Interviewer: Which surface of the twitching motility protein PilT, from Eubacteriales, does this antibody Fv cover? These are the sequences.

Target: MLDYISGQKGTGKTRILTETAVYTAEQSKGNIVFVEYGSKLSKFLPFSVRHINLDDYGISSAKQLYGFFAGLCAANYDLTDIFIDTTNCKGFCENSNIDDFIDILKNLSDSVGVDIHLALSDEYSEEISYTDVA

Starting Fv: VH: QVQLVQSGAEVKKPGASVKVSCKGSGYTITDYYHHWVRQAPGQRLEWIGEISRYYRSTYYNQKFKGRVTLTVDISASTAYMELSSLRSEDTAVYYCARGTGLIGLESGMGVWGQGTLVTVSS VL: DVVMTQSPLSLPVTPGEPASISCRSSQSLLVFRRANLLNWYLQKPGQSPQLLIYGASNRASGVPDRFSGSGSGTDFTLKISRVEAEDVGVYYCMQDLLIPLTFGQGTKVEIK

In silico complex, binder last:
């Protein structure tokens, strides 16, 4: 399953994503991964939430992201949730590419059976909205 | 031991400003959201805003129409709330609260200051 | 703004008996099919609020197990399995999803 929240910077998306990841780790029996560009969150997440900085792996395209996450899931049967903060994303998850980005992650989620949760920027939305991608 | 200690009660005239301090001890102030909440006599709790040094961002309840400013002095481990253009309806107890920490900590406003009574009277 | 509605607003109780407080939000607080961003606070007479429950159902540190939260989406319940004299005060639910964060009206629990 893929779902996301969207809204302009300053609406609290990263807070909601982070709080949800921590809550899920407290309630879940599976492994939780939190993904960002950069290491801003690495020291603030509990040990039970694995932090991944995509800059460390040179991930700058959706194809590279798909391969990276497919490999992560193949190596970790207990992975249940991937939380992705796109605040510092490099191009391929920006507004002009967002539909392709969502489609790739949806296909990955369906293929490997991992739930993927996104926080997406939308410069024109003053309020947060939630979308469940069927 | 984690504590939030607020500055003392204040009496102000309409049109003045008030700056309430909230000194945090027993933790690193930049690791948490800090909230400000007020309670007028006999009324429900009302959220004023939050500041996150983690995201370098500040969120305000628009009800205060730009009259509120939240800041953090890292070296003093102190959060501040300044409310300007005071009105009689701003008479309330003002609380600071430590919100969500990001490292292994429960969600919500888990630690509260003792409150600061601000009285606005002509 | 998300409107939070509590019921009842006044709840006289007998020590040793259960109590239940309802909270309804004007829109769903369930996000990512994982978390209900709904918290419960107790404000004892003359004191600051204290966190009881976060994420609809998780007891905060140091909160007795007689307190429990349940519900999802728009409807939430706080239960006290066996009320004690120290449980008197005003109980507030709060949504933690959309800015501005908003509280319910409060439920005053008192010993009859």
């Amino acid at each position: 399953m893929l779902d996301y929240i969207s809204g302009q910077k300053g609406t609290g998306k990263t807070r909601i994503l982070t709080e949800t990841a921590v809550y899920t780790a407290e309630q879940s029996k599976g492994n939780i991964v939190f993904v960002e560009y950069g290491s801003k969150l690495s020291k603030f997440l509990p040990f039970s939430v694995r932090h991944i900085n995509l800059d460390d792996y040179g991930i700058s395209s959706a194809k590279q992201l798909y391969g990276f996450f497919a490999g992560l899931c193949a190596a970790n049967y207990d992975l249940t949730d991937i939380f992705i903060d796109t605040t510092n994303c490099k191009g391929f998850c920006e507004n002009s590419n967002i539909d392709d980005f969502i489609d790739i992650l949806k296909n990955l989620s369906d293929s490997v059976g991992v739930d993927i949760h996104l926080a997406l920027s939308d410069e024109y939305s003053e309020e947060i909205s939630y979308t469940d991608v069927a | 031991q984690v504590q939030l200690v607020q500055s003392g009660a204040e009496v102000k005239k309409p049109g003045a400003s008030v700056k309430v301090s909230c000194k945090g001890s027993g933790y690193t102030i930049t690791d948490y959201y800090h909230h400000w909440v007020r309670q007028a006599p006999g009324q429900r709790l009302e959220w004023i805003g939050e500041i996150s040094r983690y995201y370098r961002s500040t969120y305000y309840n628009q009800k205060f129409k730009g009259r509120v400013t939240l800041t953090v002095d890292i070296s003093a481990s102190t959060a501040y709330m300044e409310l300007s253009s005071l009105r009689s309806e701003d008479t309330a107890v003002y609380y600071c609260a430590r919100g969500t920490g990001l490292i292994g900590l429960e969600s919500g406003m888990g630690v509260w200051g003792q409150g600061t009574l601000v009285t606005v009277s002509s | 703004d998300v409107v939070m509605t509590q019921s009842p607003l006044s709840l006289p109780v007998t020590p040793g008996e259960p109590a239940s407080i309802s909270c309804r939000s004007s829109q769903s607080l369930l996000v990512f099919r994982r978390a209900n961003l709904l918290n419960w606070y107790l404000q004892k007479p003359g004191q600051s609020p204290q966190l009881l429950i976060y994420g609809a159902s998780n007891r905060a540190s140091g909160v007795p197990d007689r307190f429990s939260g349940s519900g999802s989406g728009t409807d939430f319940t706080l239960k006290i399995s066996r009320v004690e004299a120290e449980d008197v005060g005003v109980y507030y639910c709060m949504q933690d999803l959309l800015i501005p964060l908003t509280f319910g009206q409060g439920t005053k629990v008192e010993i009859k």

Designer: It covers the helix carrying Arg15, Glu19 and Tyr23, the adjacent strands, and a patch around Phe44. Binder residues take H: or L: for the heavy or light chain, target residues have no prefix, and numbering is sequential along each chain. Every structure and outcome here comes from computation rather than experiment.

Interviewer: Is binding lost with H:D31F, H:Y55E and L:R34V together?

Designer: Yes, predicted binding declines. At the start, H:Asp31 in CDR-H1 grazes Phe44 and H:Tyr55 in CDR-H2 rests on Leu41. L:Arg34 in CDR-L1 lies against Thr20, Thr24 and His117 and forms salt bridges with Asp81 and Asp115. Valine cannot make those bridges, but with three changes and no reliable pose, the cause is open. The start remains the incumbent, the best design so far, on which each new design is built.

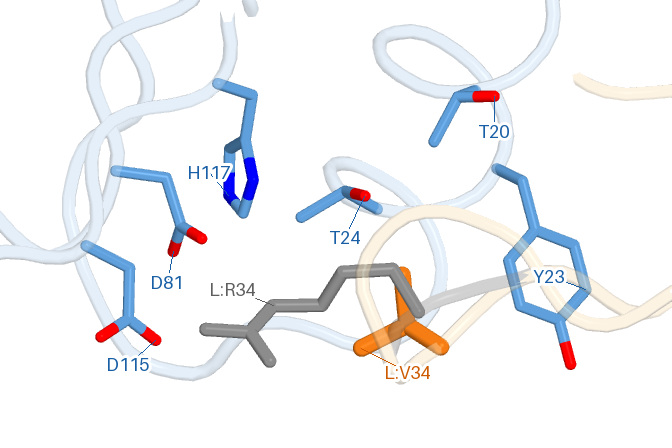
L:R34V near Thr20, Asp81 and Asp115, with the old side chain gray, the new one orange and target residues blue. Here and below, any dashes link polar atoms that lie close in one sampled model; the text goes by what most predictions agree on, which may be fewer bonds.

Interviewer: Would you label L:R34S with L:Y54N a gain, a loss or neutral?

Designer: A predicted loss. Serine lacks the reach and charge of arginine, and the other change replaces a framework tyrosine that hydrogen-bonds to Glu26. Either could matter, and the new contacts are too uncertain to say.

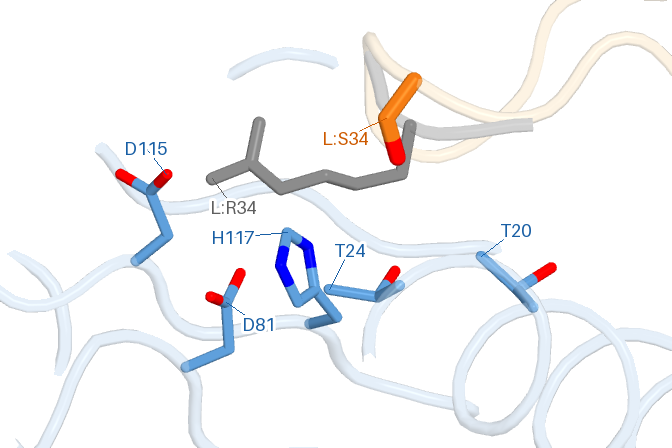
L:R34S with Thr20, Thr24, Asp81, Asp115 and His117.

Interviewer: Would H:S107D, L:R34Y and L:G55S together outcompete the incumbent?

Designer: No, that design is expected to lose. H:Ser107 in CDR-H3 only brushes Glu19, as L:Gly55 in CDR-L2 does Tyr23. No dependable pose emerges, so I can only infer that aspartate might repel Glu19, while tyrosine gives up the charge facing Asp81 and Asp115.

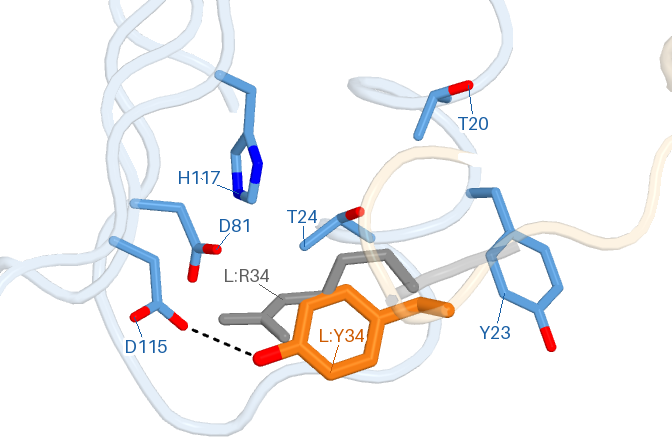
L:R34Y with Thr20, Tyr23, Asp81 and Asp115.

Interviewer: Does binding survive H:D31Y intact?

Designer: No, it weakens in the prediction. An aromatic ring near Phe44 sounds reasonable, yet the complex cannot be placed with confidence. The aspartate's faint contact does not explain the loss.

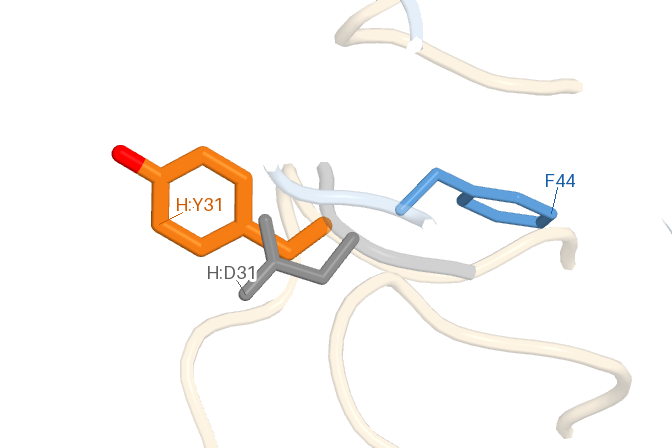
H:D31Y beside Phe44.

Interviewer: How do L:F32L, L:R34L and L:L97N look for binding?

Designer: Poor; modelled binding deteriorates. L:Phe32 in CDR-L1 nestles between helix and strands, touching Asp3, Tyr4, Ile5, Leu17, Thr20, His117 and Leu118, and leucine may fill that space less well. The design also drops the charge of L:Arg34 and puts a polar group where L:Leu97 in CDR-L3 meets Ile16. Without a trustworthy pose, these effects cannot be separated.

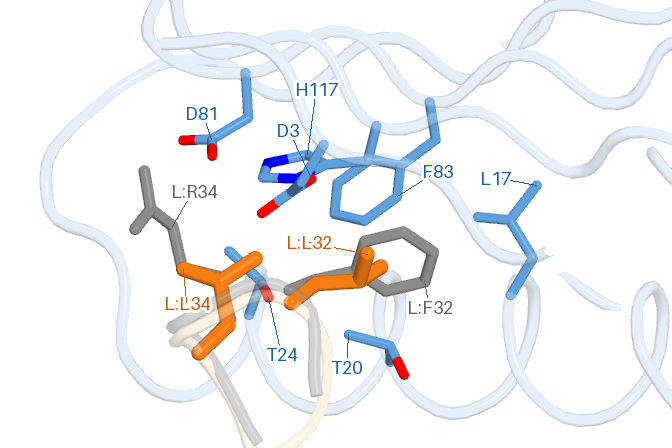
L:F32L and L:R34L with Asp3, Leu17, Thr20, Asp81 and His117.

Interviewer: Can the H:Y54F variant out-bind the incumbent?

Designer: No, it is predicted to fall short. This CDR-H2 tyrosine sits against Lys40 and Phe44, and phenylalanine removes only its hydroxyl. That polar tip may suit the neighborhood of a lysine, but it shows no hydrogen bond to the target, and the new pose is unresolved.

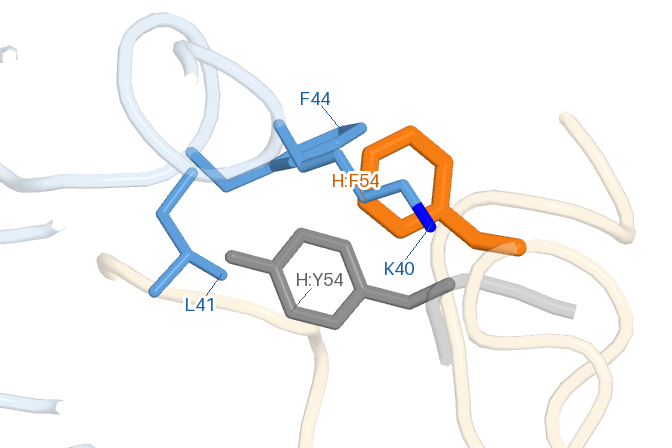
H:Y54F with Lys40, Leu41 and Phe44.

Interviewer: Is binding lost with L:R34T alone?

Designer: Yes, computed binding declines, and this time the position is isolated. The pose is uncertain, but short, neutral threonine presumably cannot replace arginine's bridges to Asp81 and Asp115. The start is still the incumbent.

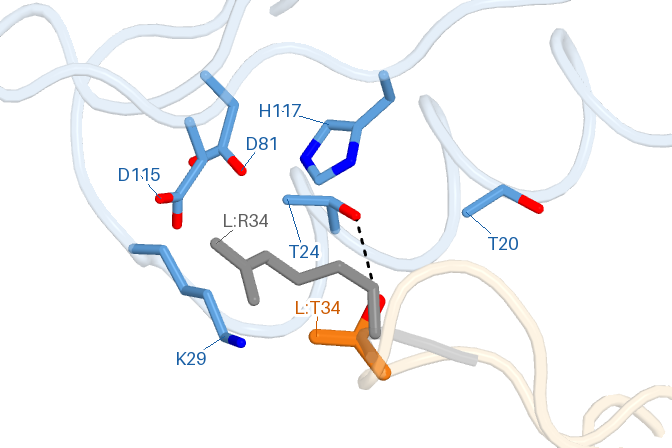
L:R34T with Thr20, Thr24, Asp81, Asp115 and His117.

Interviewer: Gain, loss or neutral for H:L102R, H:G104K and L:R34K?

Designer: A predicted gain, and all three changes carry forward. L:Lys34 keeps the Asp81 bridge and lies along Thr20, Tyr23 and Thr24, which fits a preference for positive charge there. In CDR-H3, H:Arg102 gives up leucine's contact with Phe44 and just grazes Glu19. H:Lys104 adds a backbone hydrogen bond to Glu19 where glycine had no stable contact, though its charge sits near the similarly charged Arg15.

The Fv also moves: H:Tyr33 and H:Tyr55 now hydrogen-bond to Glu19 in place of H:Thr100, while the CDR-H2 tyrosines leave Lys40 and Leu41. No single change can take the credit.

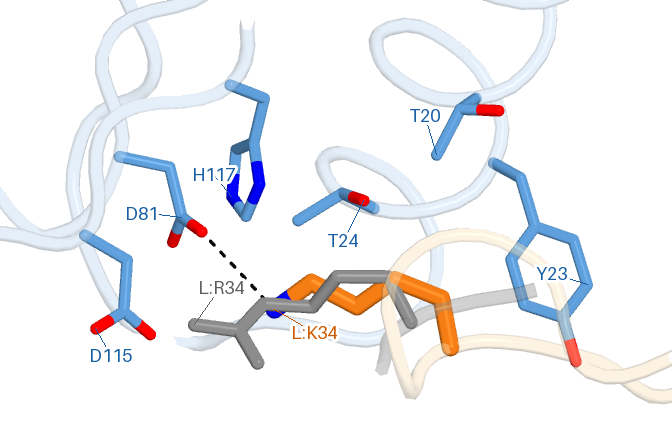
L:R34K with Thr20, Tyr23, Thr24, Asp81 and Asp115.

Interviewer: Would H:K104R with L:F32M outcompete the new incumbent?

Designer: No, the prediction is that it would lose. H:Arg104 keeps the backbone bond to Glu19 and the closeness to Arg15. L:Met32 stays in the phenylalanine's site but misses Tyr4 and Tyr130, suggesting that a ring suits those aromatic neighbors. Elsewhere, L:Lys34 gains a bridge to Asp115, while H:Glu50 loses its bridge to Arg15 and H:Tyr55 its bond to Glu19. Either change could be responsible.

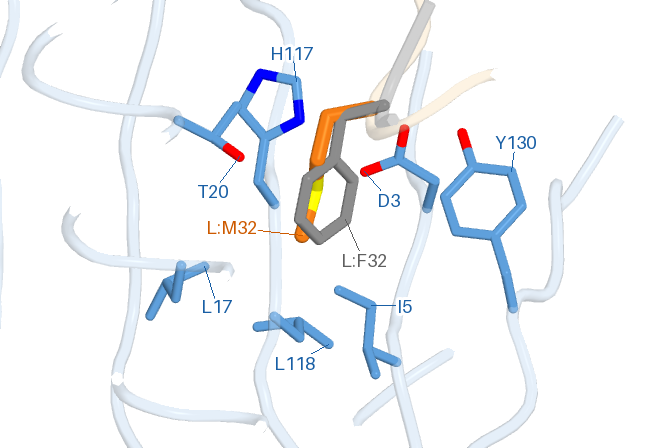
L:F32M with Asp3, Ile5, Leu17, Thr20, His117 and Tyr130.

Interviewer: Does binding survive H:I103H with H:L105I intact?

Designer: Yes, and it is predicted to improve, so this becomes the incumbent. Both changes lie in CDR-H3. Where isoleucine touched Glu19 and Val22, H:His103 lies against Val22, Tyr23 and Glu26 and hydrogen-bonds to Glu26. H:Ile105 keeps Tyr23 but loses leucine's contacts with Glu19 and Thr20. As the pose adjusts, H:Arg102 forms a salt bridge with Glu26, and H:Tyr55 leaves Phe44. Engaging Glu26 twice plausibly helps, though the two changes are not separated here.

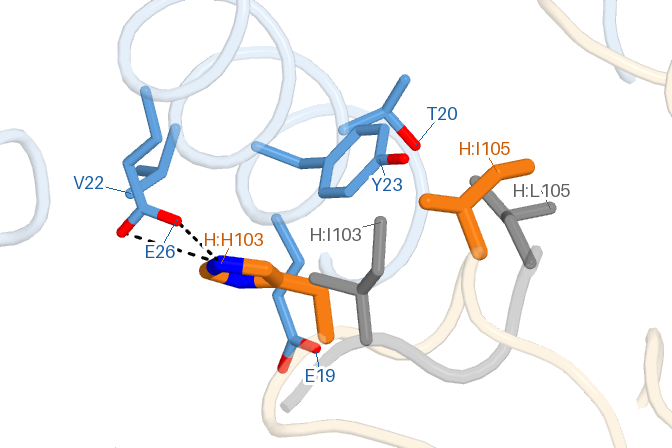
H:I103H and H:L105I with Glu19, Thr20, Val22, Tyr23 and Glu26, the old binder laid onto the new pose.

Interviewer: How does H:H103I with H:E106G look?

Designer: Unremarkable, with modelled binding about unchanged, so the incumbent stays. Isoleucine returns to Glu19 and Val22, and both the hydrogen bond and the salt bridge to Glu26 disappear. Further along CDR-H3, H:Gly106 hardly reaches Tyr23, on which the glutamate rested. The Fv resettles, with H:Tyr54 on Phe44 and H:Tyr55 touching Arg15 and bonding to Glu19, which may offset those losses.

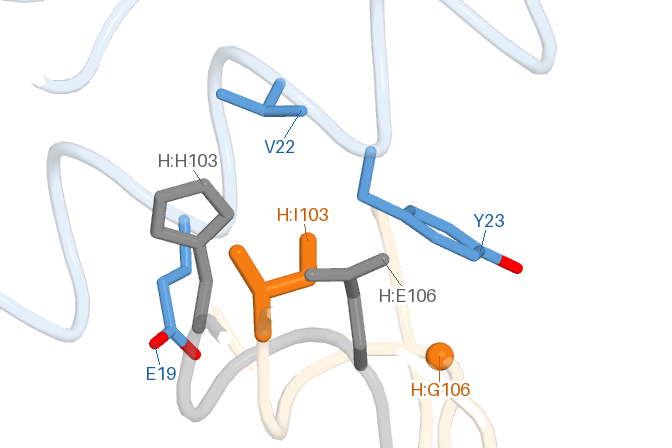
H:H103I and H:E106G with Glu19, Val22 and Tyr23, the old binder laid onto the new pose.

Interviewer: Can the L:L101Y variant out-bind the incumbent?

Designer: Yes, by a large predicted margin, and it takes over as incumbent. L:Leu101 in CDR-L3 has no lasting contact with the target, whereas tyrosine hydrogen-bonds to Arg15. Its greater reach and hydroxyl probably help anchor that arginine. The pose shifts too, bringing H:Tyr33 onto Arg15, H:Lys104 onto Glu19 and H:Ile105 onto Thr20, at the cost of some light-chain contacts with the strands. The gain belongs to this one change, though perhaps not to one bond.

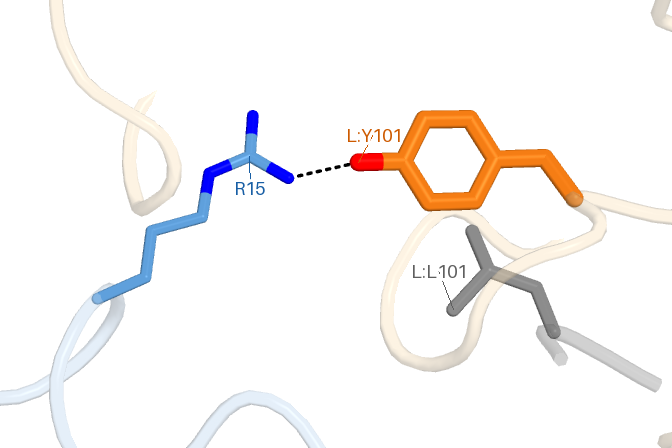
L:L101Y beside Arg15.

Interviewer: Is binding lost with H:E50Y, H:I105D and L:Y101D?

Designer: Yes, predicted binding falls steeply. Arg15 loses two partners, the salt-bridging H:Glu50 in CDR-H2 and the hydrogen-bonding L:Tyr101. Aspartate could attract an arginine, but may be too short to stand in for tyrosine. H:Asp105 also puts a charge where isoleucine lay on Thr20 and Tyr23. No credible pose shows which change costs most.

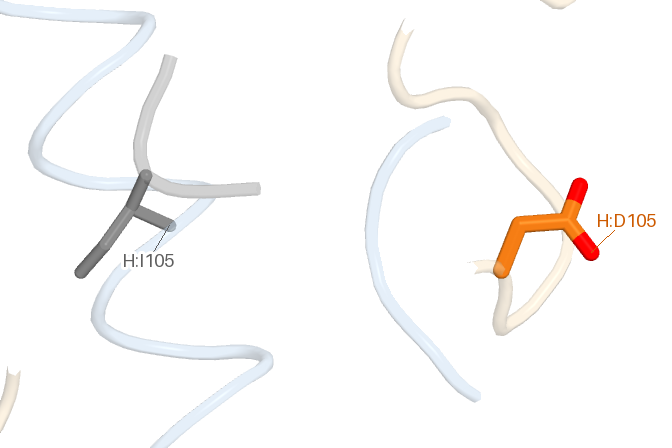
H:I105D, the old binder laid onto the new pose, with no target residue close enough to draw.

Interviewer: How would you label H:H103I on its own?

Designer: A large predicted loss. Isoleucine again sits on Glu19 and Val22, giving up histidine's contact with Tyr23 and bond to Glu26, and H:Arg102 loses its Glu26 bridge. H:Tyr54 and H:Tyr55 move onto Phe44, apparently without compensating. The same change was tolerated alongside H:E106G and before L:L101Y, so histidine's value seems to depend on its surroundings.

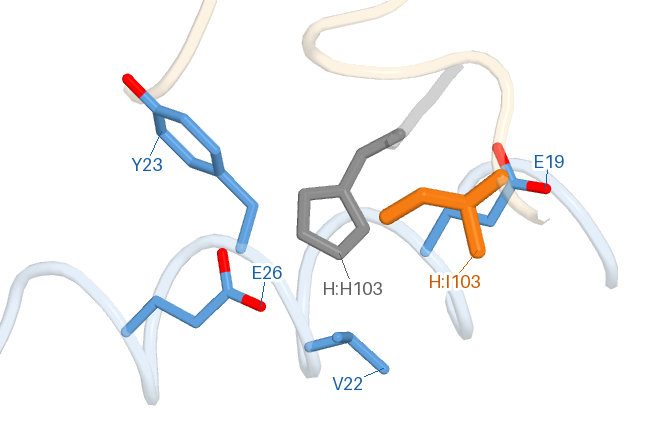
H:H103I with Glu19, Val22, Tyr23 and Glu26.

Interviewer: Which design is best overall?

Designer: The one carrying H:L102R, H:I103H, H:G104K, H:L105I, L:R34K and L:L101Y. It is predicted to bind far better than the start, with a confidently modelled interface.

Final Fv: VH: QVQLVQSGAEVKKPGASVKVSCKGSGYTITDYYHHWVRQAPGQRLEWIGEISRYYRSTYYNQKFKGRVTLTVDISASTAYMELSSLRSEDTAVYYCARGTGRHKIESGMGVWGQGTLVTVSS VL: DVVMTQSPLSLPVTPGEPASISCRSSQSLLVFRKANLLNWYLQKPGQSPQLLIYGASNRASGVPDRFSGSGSGTDFTLKISRVEAEDVGVYYCMQDLLIPYTFGQGTKVEIK

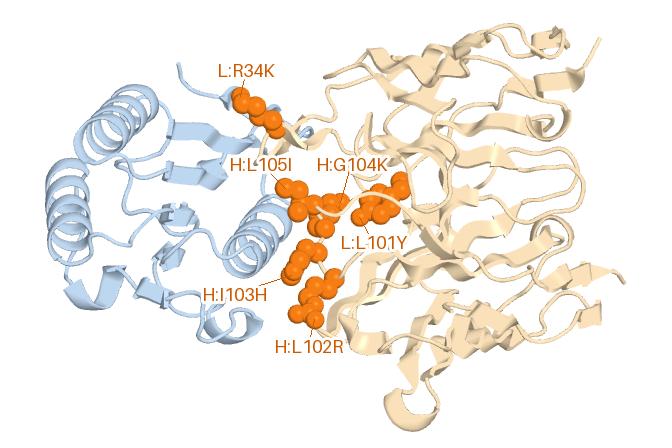
The whole final complex, target pale blue and binder pale orange, with side chains that differ from the start as orange spheres.

Interviewer: What does this target want from a binder?

Designer: The predictions favor polar partners along the helix. Arg15 takes an acid at H:Glu50 and hydrogen bonds from L:Tyr101 and H:Tyr33. Glu19 bonds with H:Tyr33 and, through a backbone hydrogen bond, with H:Lys104. Glu26 pairs with positive H:Arg102 and with H:His103, while hydrophobic H:Ile105 covers Thr20 and Tyr23.

They also favor an aromatic ring at L:Phe32, between helix and strands, and a long positive side chain at L:Lys34, whose acidic partner in the final pose is Asp132. Every design with a neutral residue there fares worse, although only threonine appears as a lone change. The predictions further argue against stripping Arg15 or Glu26 of partners, and, in the starting Fv, against H:D31Y and H:Y54F near Phe44.